Designing a minibinder against PqqD

The target is coenzyme PQQ synthesis protein D (PqqD) from Actinokineospora.

Target sequence: MTLRLRPGVTIHESGDQAILLGTGRDAAYWRLNGTAKQMVTLLLDGRDVEAVVTATTALVAADAAVVRRDVENLVTALVDAKLAEDVG

Starting minibinder sequence: HVSKEAKKELLGLLIKLALQVADVADKVRNSPDEEIKRRLERILRILGRAIVRVYKQPNLPEEDFREGMRIYREQKREHEEVARIVAAQ

A model of the two together, with the target as the first chain:
């Protein structure tokens, strides 16, 4: 899968957090905490899910299966909120 | 045009406030108080537009900097009032 922000959506960082902001009449937003921010950043840089899982488990010493579920759930949530799209 | 440092400072203020507002909005997502939810959504909408407008201009005009600061101060005040109401619930 290849993740992209939908047209007009921007990402903005502050410390270990970020916020995705849509433009338009339905001003959607999504707050990202430190781990979720890292996951999304890597996906938007073109890393595949397994590369993101590997990098995340190395950072937070977490179970790979849990991290993979978290990555997949995050992608689904961003697509459902119309902030991102899977183009691959 | 304002300095790049001034632009960065304004963006930082707007983004930090937007994150604070989003945090409260998430906490009250299931509240039956529709007015509070609408006020928080309005704050986020206004801040989001301001952030994008400032972010996308490499050389920020002084007028846009002043407007961004005005928006920041107004929405900060509104958020503080809403946050007090939420805390009292």
């Amino acid at each position: 899968m290849t993740l992209r922000l939908r047209p007009g959506v921007t990402i903005h960082e502050s410390g270990d957090q970020a916020i995705l902001l849509g433009t338009g009449r339905d001003a959607a937003y999504w707050r990202l905490n430190g781990t979720a921010k890292q996951m999304v950043t890597l996906l938007l840089d073109g890393r595949d899910v397994e590369a993101v899982v590997t990098a995340t488990t190395a950072l937070v010493a977490a179970d790979a299966a849990v991290v993979r579920r978290d990555v997949e759930n995050l992608v689904t949530a961003l697509v459902d909120a119309k902030l991102a799209e899977d183009v691959g | 045009h304002v300095s790049k440092e001034a632009k960065k400072e304004l963006l930082g203020l707007l983004i930090k406030l937007a994150l604070q507002v989003a945090d409260v909005a998430d906490k009250v997502r299931n509240s039956p108080d529709e007015e509070i939810k609408r006020r928080l959504e309005r704050i986020l909408r206004i801040l989001g537009r301001a952030i994008v407008r400032v972010y996308k201009q490499p050389n920020l005009p002084e007028e846009d900097f002043r407007e961004g600061m005005r928006i920041y101060r107004e929405q900060k005040r509104e958020h503080e009032e809403v946050a007090r109401i939420v805390a009292a619930q």

All structures and outcomes described here are computed predictions, and none comes from an experiment.

What happens when the binder's first helix takes the mutation Ile15 to Thr? The mutant comes out ahead in the prediction and becomes the best design so far. Both side chains rest against the target's His12, so the contacts alone do not explain the gain. A smaller, more polar side chain may be a better neighbor for the histidine ring.

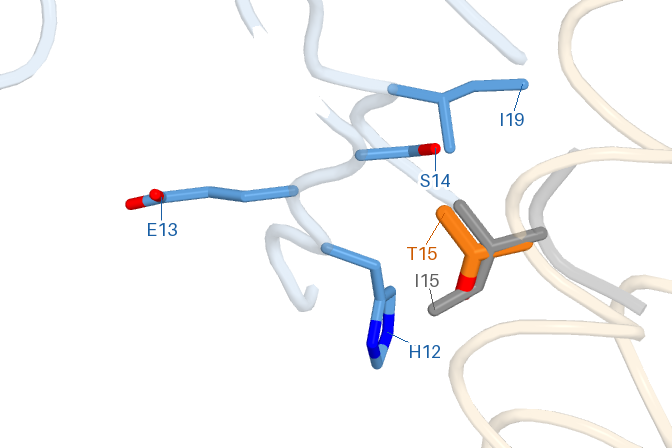
Ile15 to Thr, with the old side chain in gray, the new one in orange, and the target's His12, Glu13, Ser14 and Ile19 in blue. Each close-up shows one of several predicted models, with close polar atoms joined by dashes; the description keeps to bonds found in a majority of the models.

How do Asp23 to Glu and Ala25 to Leu fare together, farther along that helix? The pair comes out ahead, and both are carried forward. Glu23 lies against the target's Arg31 without the salt bridge that Asp23 makes, while Leu25 reaches the target's Tyr29, where alanine has no steady contact. The binder's Asp26 and Arg29 also gain hydrogen bonds to that tyrosine, and its Arg45 gains contact with the target's Ala27. Enclosing the tyrosine plausibly helps, but neither mutation can be credited alone.

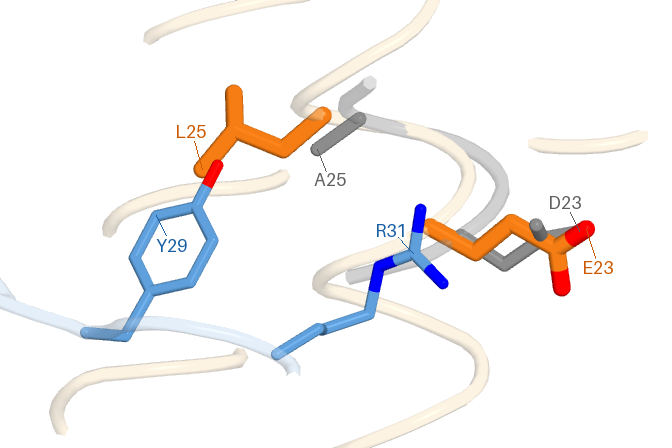
Asp23 to Glu and Ala25 to Leu, beside the target's Tyr29 and Arg31.

What about Leu19 to Phe, also in the binder's first helix? This mutant falls far behind the best design so far. Leucine fits among the target's Ser14, Gln17, Ile19 and Arg31. Phenylalanine picks up the target's Ala18 but loses Arg31, and the binder's Ile51 parts from the target's Leu21. The broad, rigid ring probably has an unsuitable shape for this site.

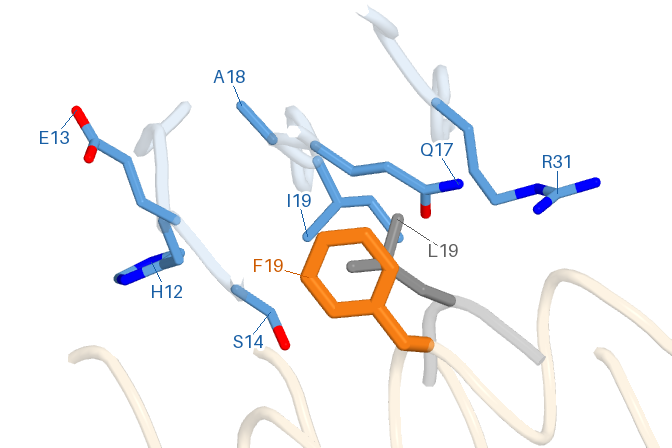
Leu19 to Phe, with target residues including Ser14, Gln17, Ala18, Ile19 and Arg31.

And if the neighboring binder residue changes, Ala18 to Ser? The prediction puts it behind. Either residue only grazes the target's Ile19, so the contacts offer little explanation, though a hydroxyl may be unwelcome beside that hydrophobic side chain.

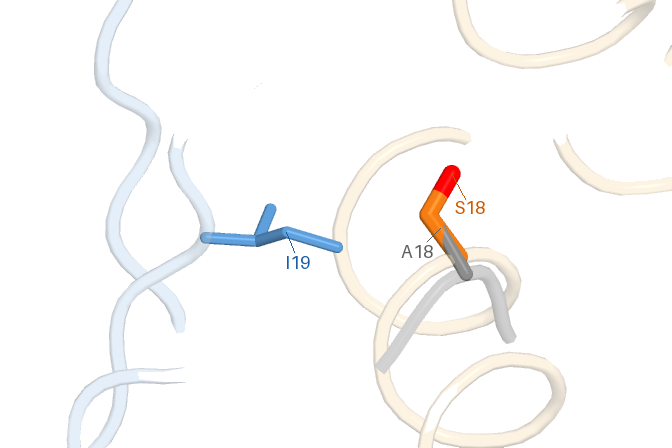
Ala18 to Ser, next to the target's Ile19.

What comes of combining Ala18 to Phe with Glu23 to Asp in the binder? The mutant comes out about level, and neither mutation is kept. Phe18 reaches the target's Ile19, Leu21 and Tyr29, and Asp23 restores the salt bridge to its Arg31. The binder's Thr15 and Val52 also meet the target's Ile19 and Leu21, respectively. However, the target's Tyr29 loses its contact with the binder's Leu25 and its hydrogen bonds to Asp26 and Arg29, so gains and losses may cancel.

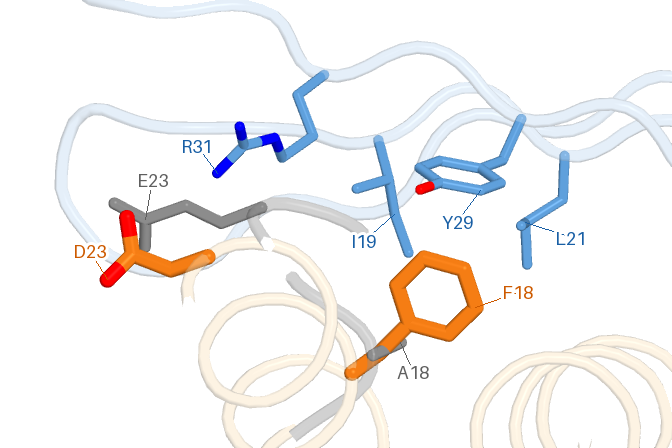
Ala18 to Phe and Glu23 to Asp, with the target's Ile19, Leu21, Tyr29 and Arg31.

How does the binder's second helix respond to Ile51 to Tyr? This one comes out behind. Isoleucine touches the target's His12 and Leu21, whereas tyrosine keeps only His12. The binder's Thr15 gains the target's Glu13 and Ser14, and its Glu41 gains Ala27, but its Tyr55 leaves His12 and its Arg29 loses the hydrogen bond to the target's Tyr29. The larger ring seems to disturb the surrounding fit.

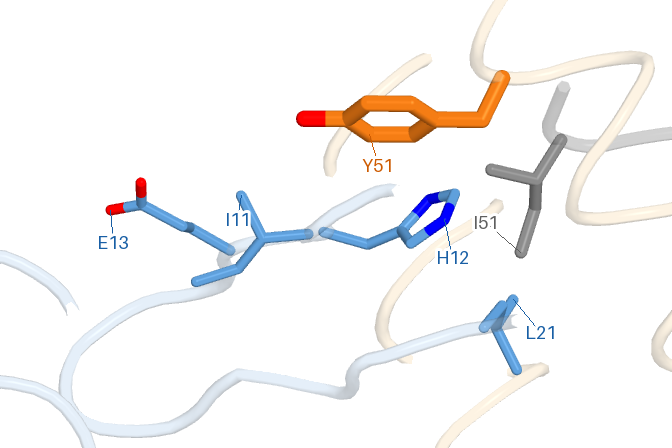
Ile51 to Tyr, near the target's Ile11, His12, Glu13 and Leu21.

One turn along that helix, what does Tyr55 to Trp do? It leaves the prediction about level and is not kept. Tryptophan retains the contact with the target's His12 and extends to its Thr10, which shows that touching more of the target need not improve a design.

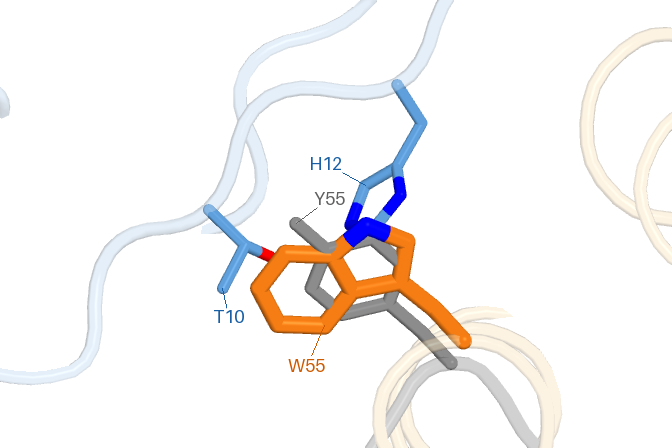
Tyr55 to Trp, with the target's Thr10 and His12.

What if the binder's first helix receives both Ala18 to Arg and Asp26 to Ser? The mutant lands far behind, and it cannot be placed reliably on the target. Arginine brings a long, charged side chain to a position beside the target's hydrophobic Ile19. Serine removes the carboxylate that hydrogen-bonds to the target's Tyr29 and forms a salt bridge with its Arg31. Either mutation, or both, could be responsible.

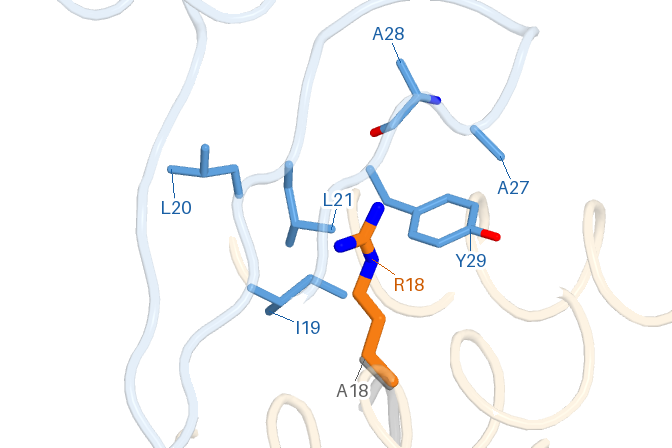
Ala18 to Arg, with the mutant laid onto the earlier design's pose, near target residues including Ile19, Leu21 and Tyr29.

How do the binder mutations Leu19 to Phe and Ile51 to Tyr behave in combination? They come out far behind in the prediction. With no trustworthy arrangement of the complex, there are no new contacts to read. Each is unfavorable alone, and the two rings apparently cannot make up for each other's poor fit near the target's Ile19 and Leu21.

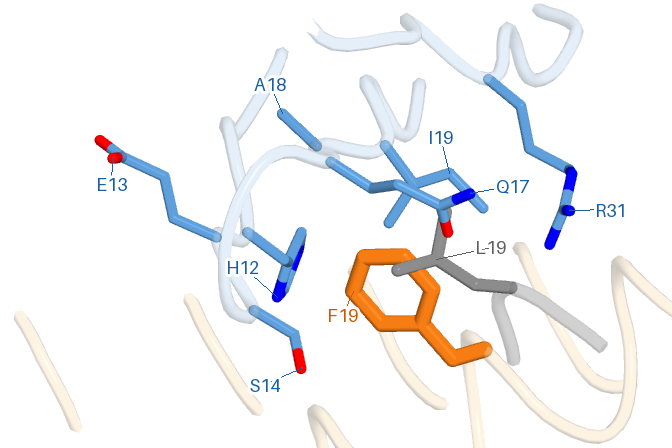
Leu19 to Phe in the double mutant, with target residues including Ser14, Gln17, Ile19 and Arg31.

Where does Arg45 to Ser, in the binder's second helix, leave the design? It finishes about level, so arginine stays. The long side chain lies against Arg25 and Ala27 in a target loop, while serine makes no lasting contact. The hydrogen bond from the binder's Arg29 to the target's Tyr29 also disappears, suggesting that these contacts contribute little.

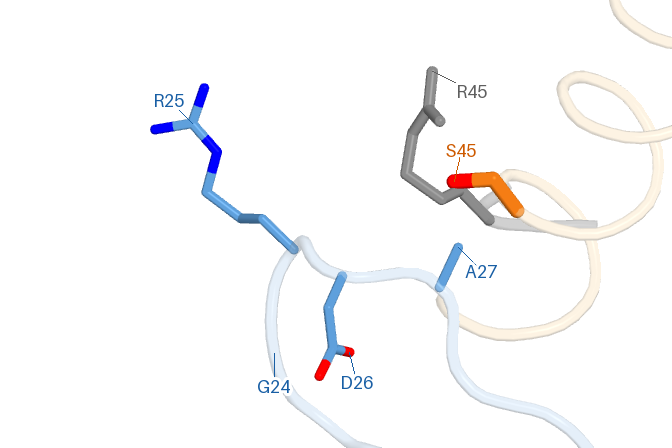
Arg45 to Ser, beside the target's Gly24, Arg25, Asp26 and Ala27.

What follows from Gly48 to Ala in the same helix? The mutant comes out ahead and is now the best design so far. Glycine scarcely reaches the target's Leu21, but alanine's methyl group settles against it. The binder's Leu44 also gains contact with Leu21, while its Ile51 loses that contact. The methyl probably fills a small hydrophobic gap, and alanine generally favors a helix more than glycine does.

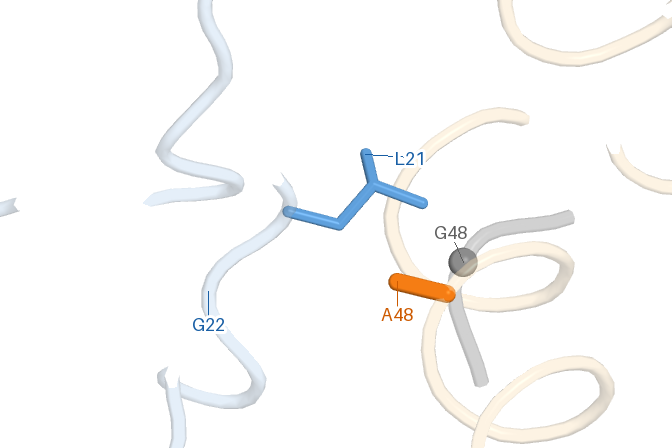
Gly48 to Ala, with the target's Leu21 and Gly22.

In the binder's third helix, what is the effect of Lys76 to Leu? The prediction is essentially unchanged, and the mutation is dropped. Neither residue makes steady contact with the target, so exchanging a charge for a hydrophobic group here presumably matters little to the interface.

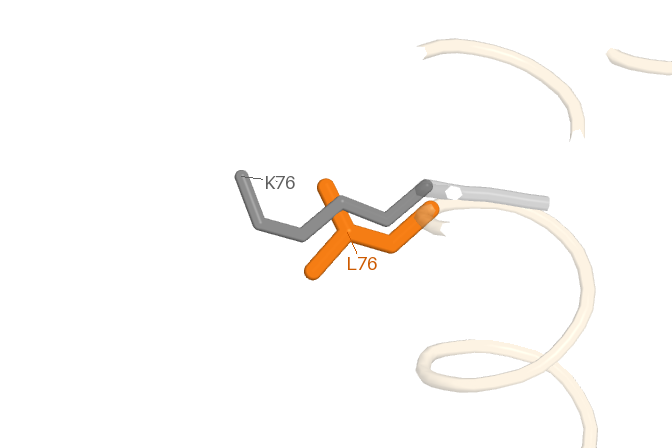
Lys76 to Leu, with no target residue close enough to be drawn.

How about Leu11 to Lys, back in the binder's first helix? It comes out about even with the best design so far and is not carried forward. Lysine reaches the target's His12, which leucine does not steadily touch, but this added contact brings no evident benefit.

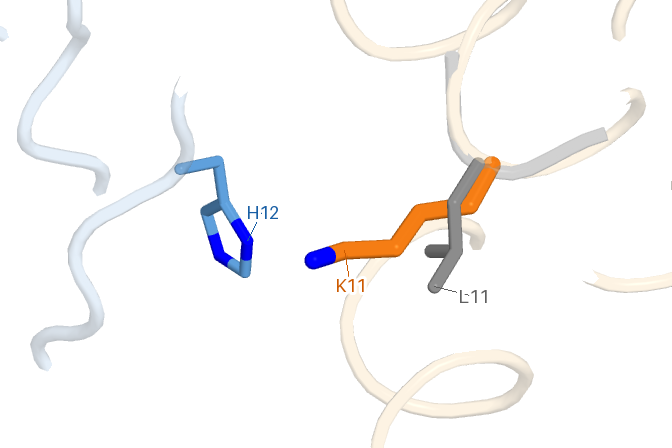
Leu11 to Lys, near the target's His12.

What does the binder mutation Leu19 to His produce? The mutant ends up far behind, with no dependable placement on the target. In the best design so far, leucine nestles against the target's Gln17, Ile19 and Arg31. Histidine is flat and more polar, and together with the phenylalanine result, this suggests that the site favors leucine's branched, nonpolar shape over a ring.

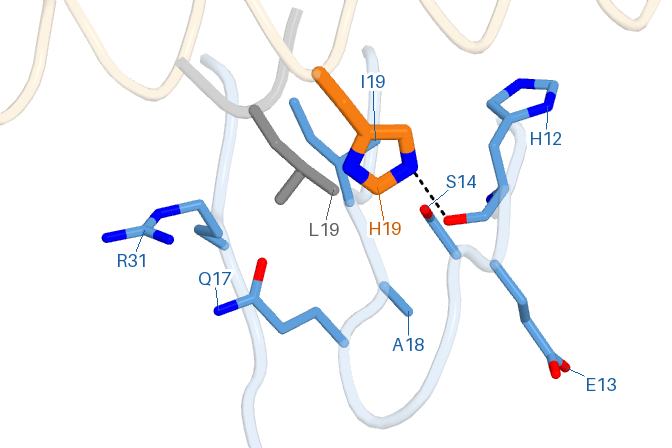
Leu19 to His, with target residues including Gln17, Ile19 and Arg31.

How does Tyr55 to Glu fare in the binder's second helix? It comes out about level, and tyrosine is retained. Glutamate replaces the ring's contact with the target's His12 by a hydrogen bond. Histidine can partner either an aromatic ring or a carboxylate, and here the two seem to serve similarly.

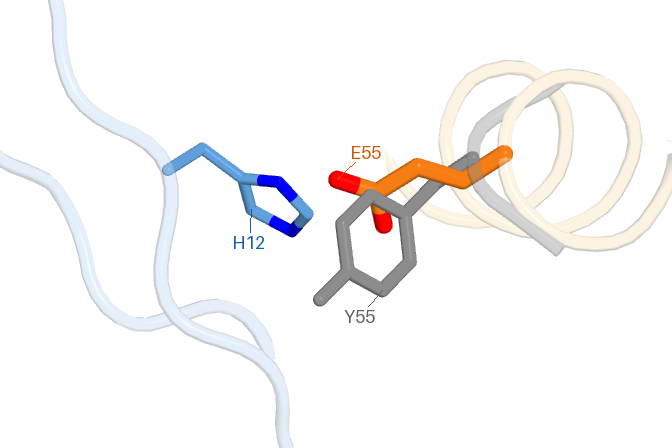
Tyr55 to Glu, beside the target's His12.

What happens with Ala22 to Pro, within the binder's first helix? The prediction places it far behind. Proline still touches the target's Tyr29 and Arg31, as alanine does. Yet the binder loses Glu23's contact with Arg31, Asp26's hydrogen bond to Tyr29, and Leu44's contact with the target's Leu21. Proline lacks the backbone amide hydrogen that a helix uses, so it likely distorts the helix and shifts other side chains.

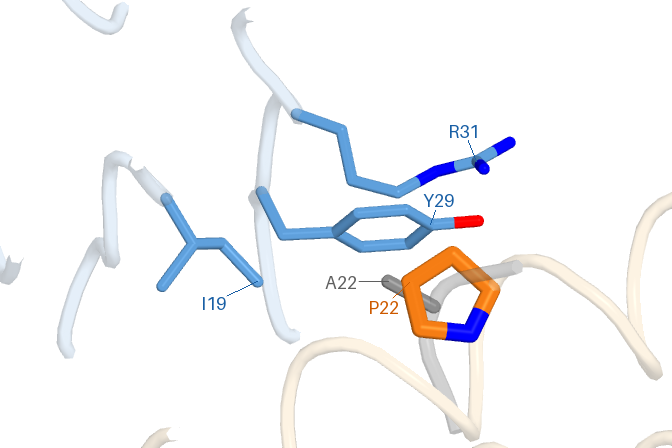
Ala22 to Pro, with the target's Ile19, Tyr29 and Arg31.

And what of Ala48 to Glu in the binder's second helix? This mutant comes out far behind the best design so far. The binder is modelled in a different pose, with glutamate against the target's Tyr29 instead of its Leu21. A hydrophobic space that suits a methyl group probably cannot accommodate a longer, charged side chain.

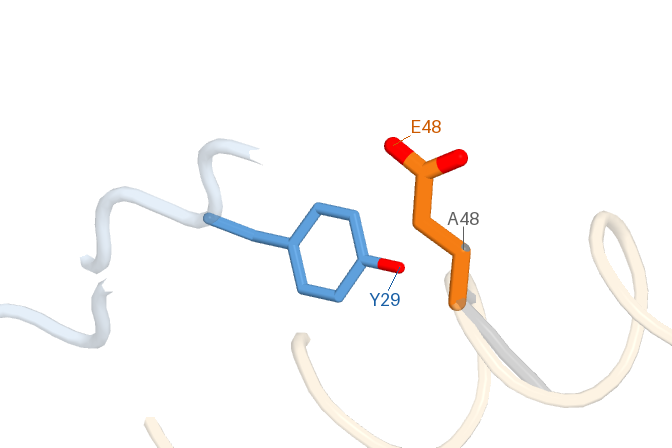
Ala48 to Glu, with the old binder laid onto the new pose, beside the target's Tyr29.

The best design overall carries Ile15 to Thr, Asp23 to Glu, Ala25 to Leu and Gly48 to Ala. It comes out far ahead of the starting design in the prediction, and its interface is modelled with confidence.

Final sequence: HVSKEAKKELLGLLTKLALQVAEVLDKVRNSPDEEIKRRLERILRILARAIVRVYKQPNLPEEDFREGMRIYREQKREHEEVARIVAAQ

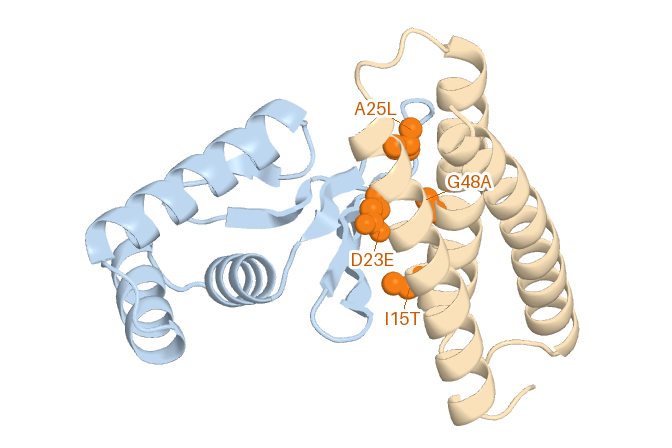
The whole final complex, with the target in pale blue, the binder in pale orange, and side chains that differ from the start as orange spheres.

For this target, the predictions favor two helices laid across the strands bearing its His12, Ile19, Leu21, Tyr29 and Arg31. On the binder's first helix, they favor the small, polar Thr15 beside His12, the branched, hydrophobic Leu19 against Ile19 and Arg31, and the helix-forming Ala22 against Tyr29 and Arg31. The binder's Glu23 and Leu25 are favored as a pair, and its acidic Asp26 links Tyr29 and Arg31, although no mutant isolates its contribution. On the second helix, the small, nonpolar Ala48 suits the target's Leu21, and isoleucine is preferred to tyrosine at position 51.

Binder positions 11, 45, 55 and 76 tolerate the substitutions tried, without clear gain. The predictions disfavor rings at binder position 19, serine at 18, proline at 22 and glutamate at 48. Overall, they favor side chains that fit the available space and preserve the helices, and an extra contact alone is not enough.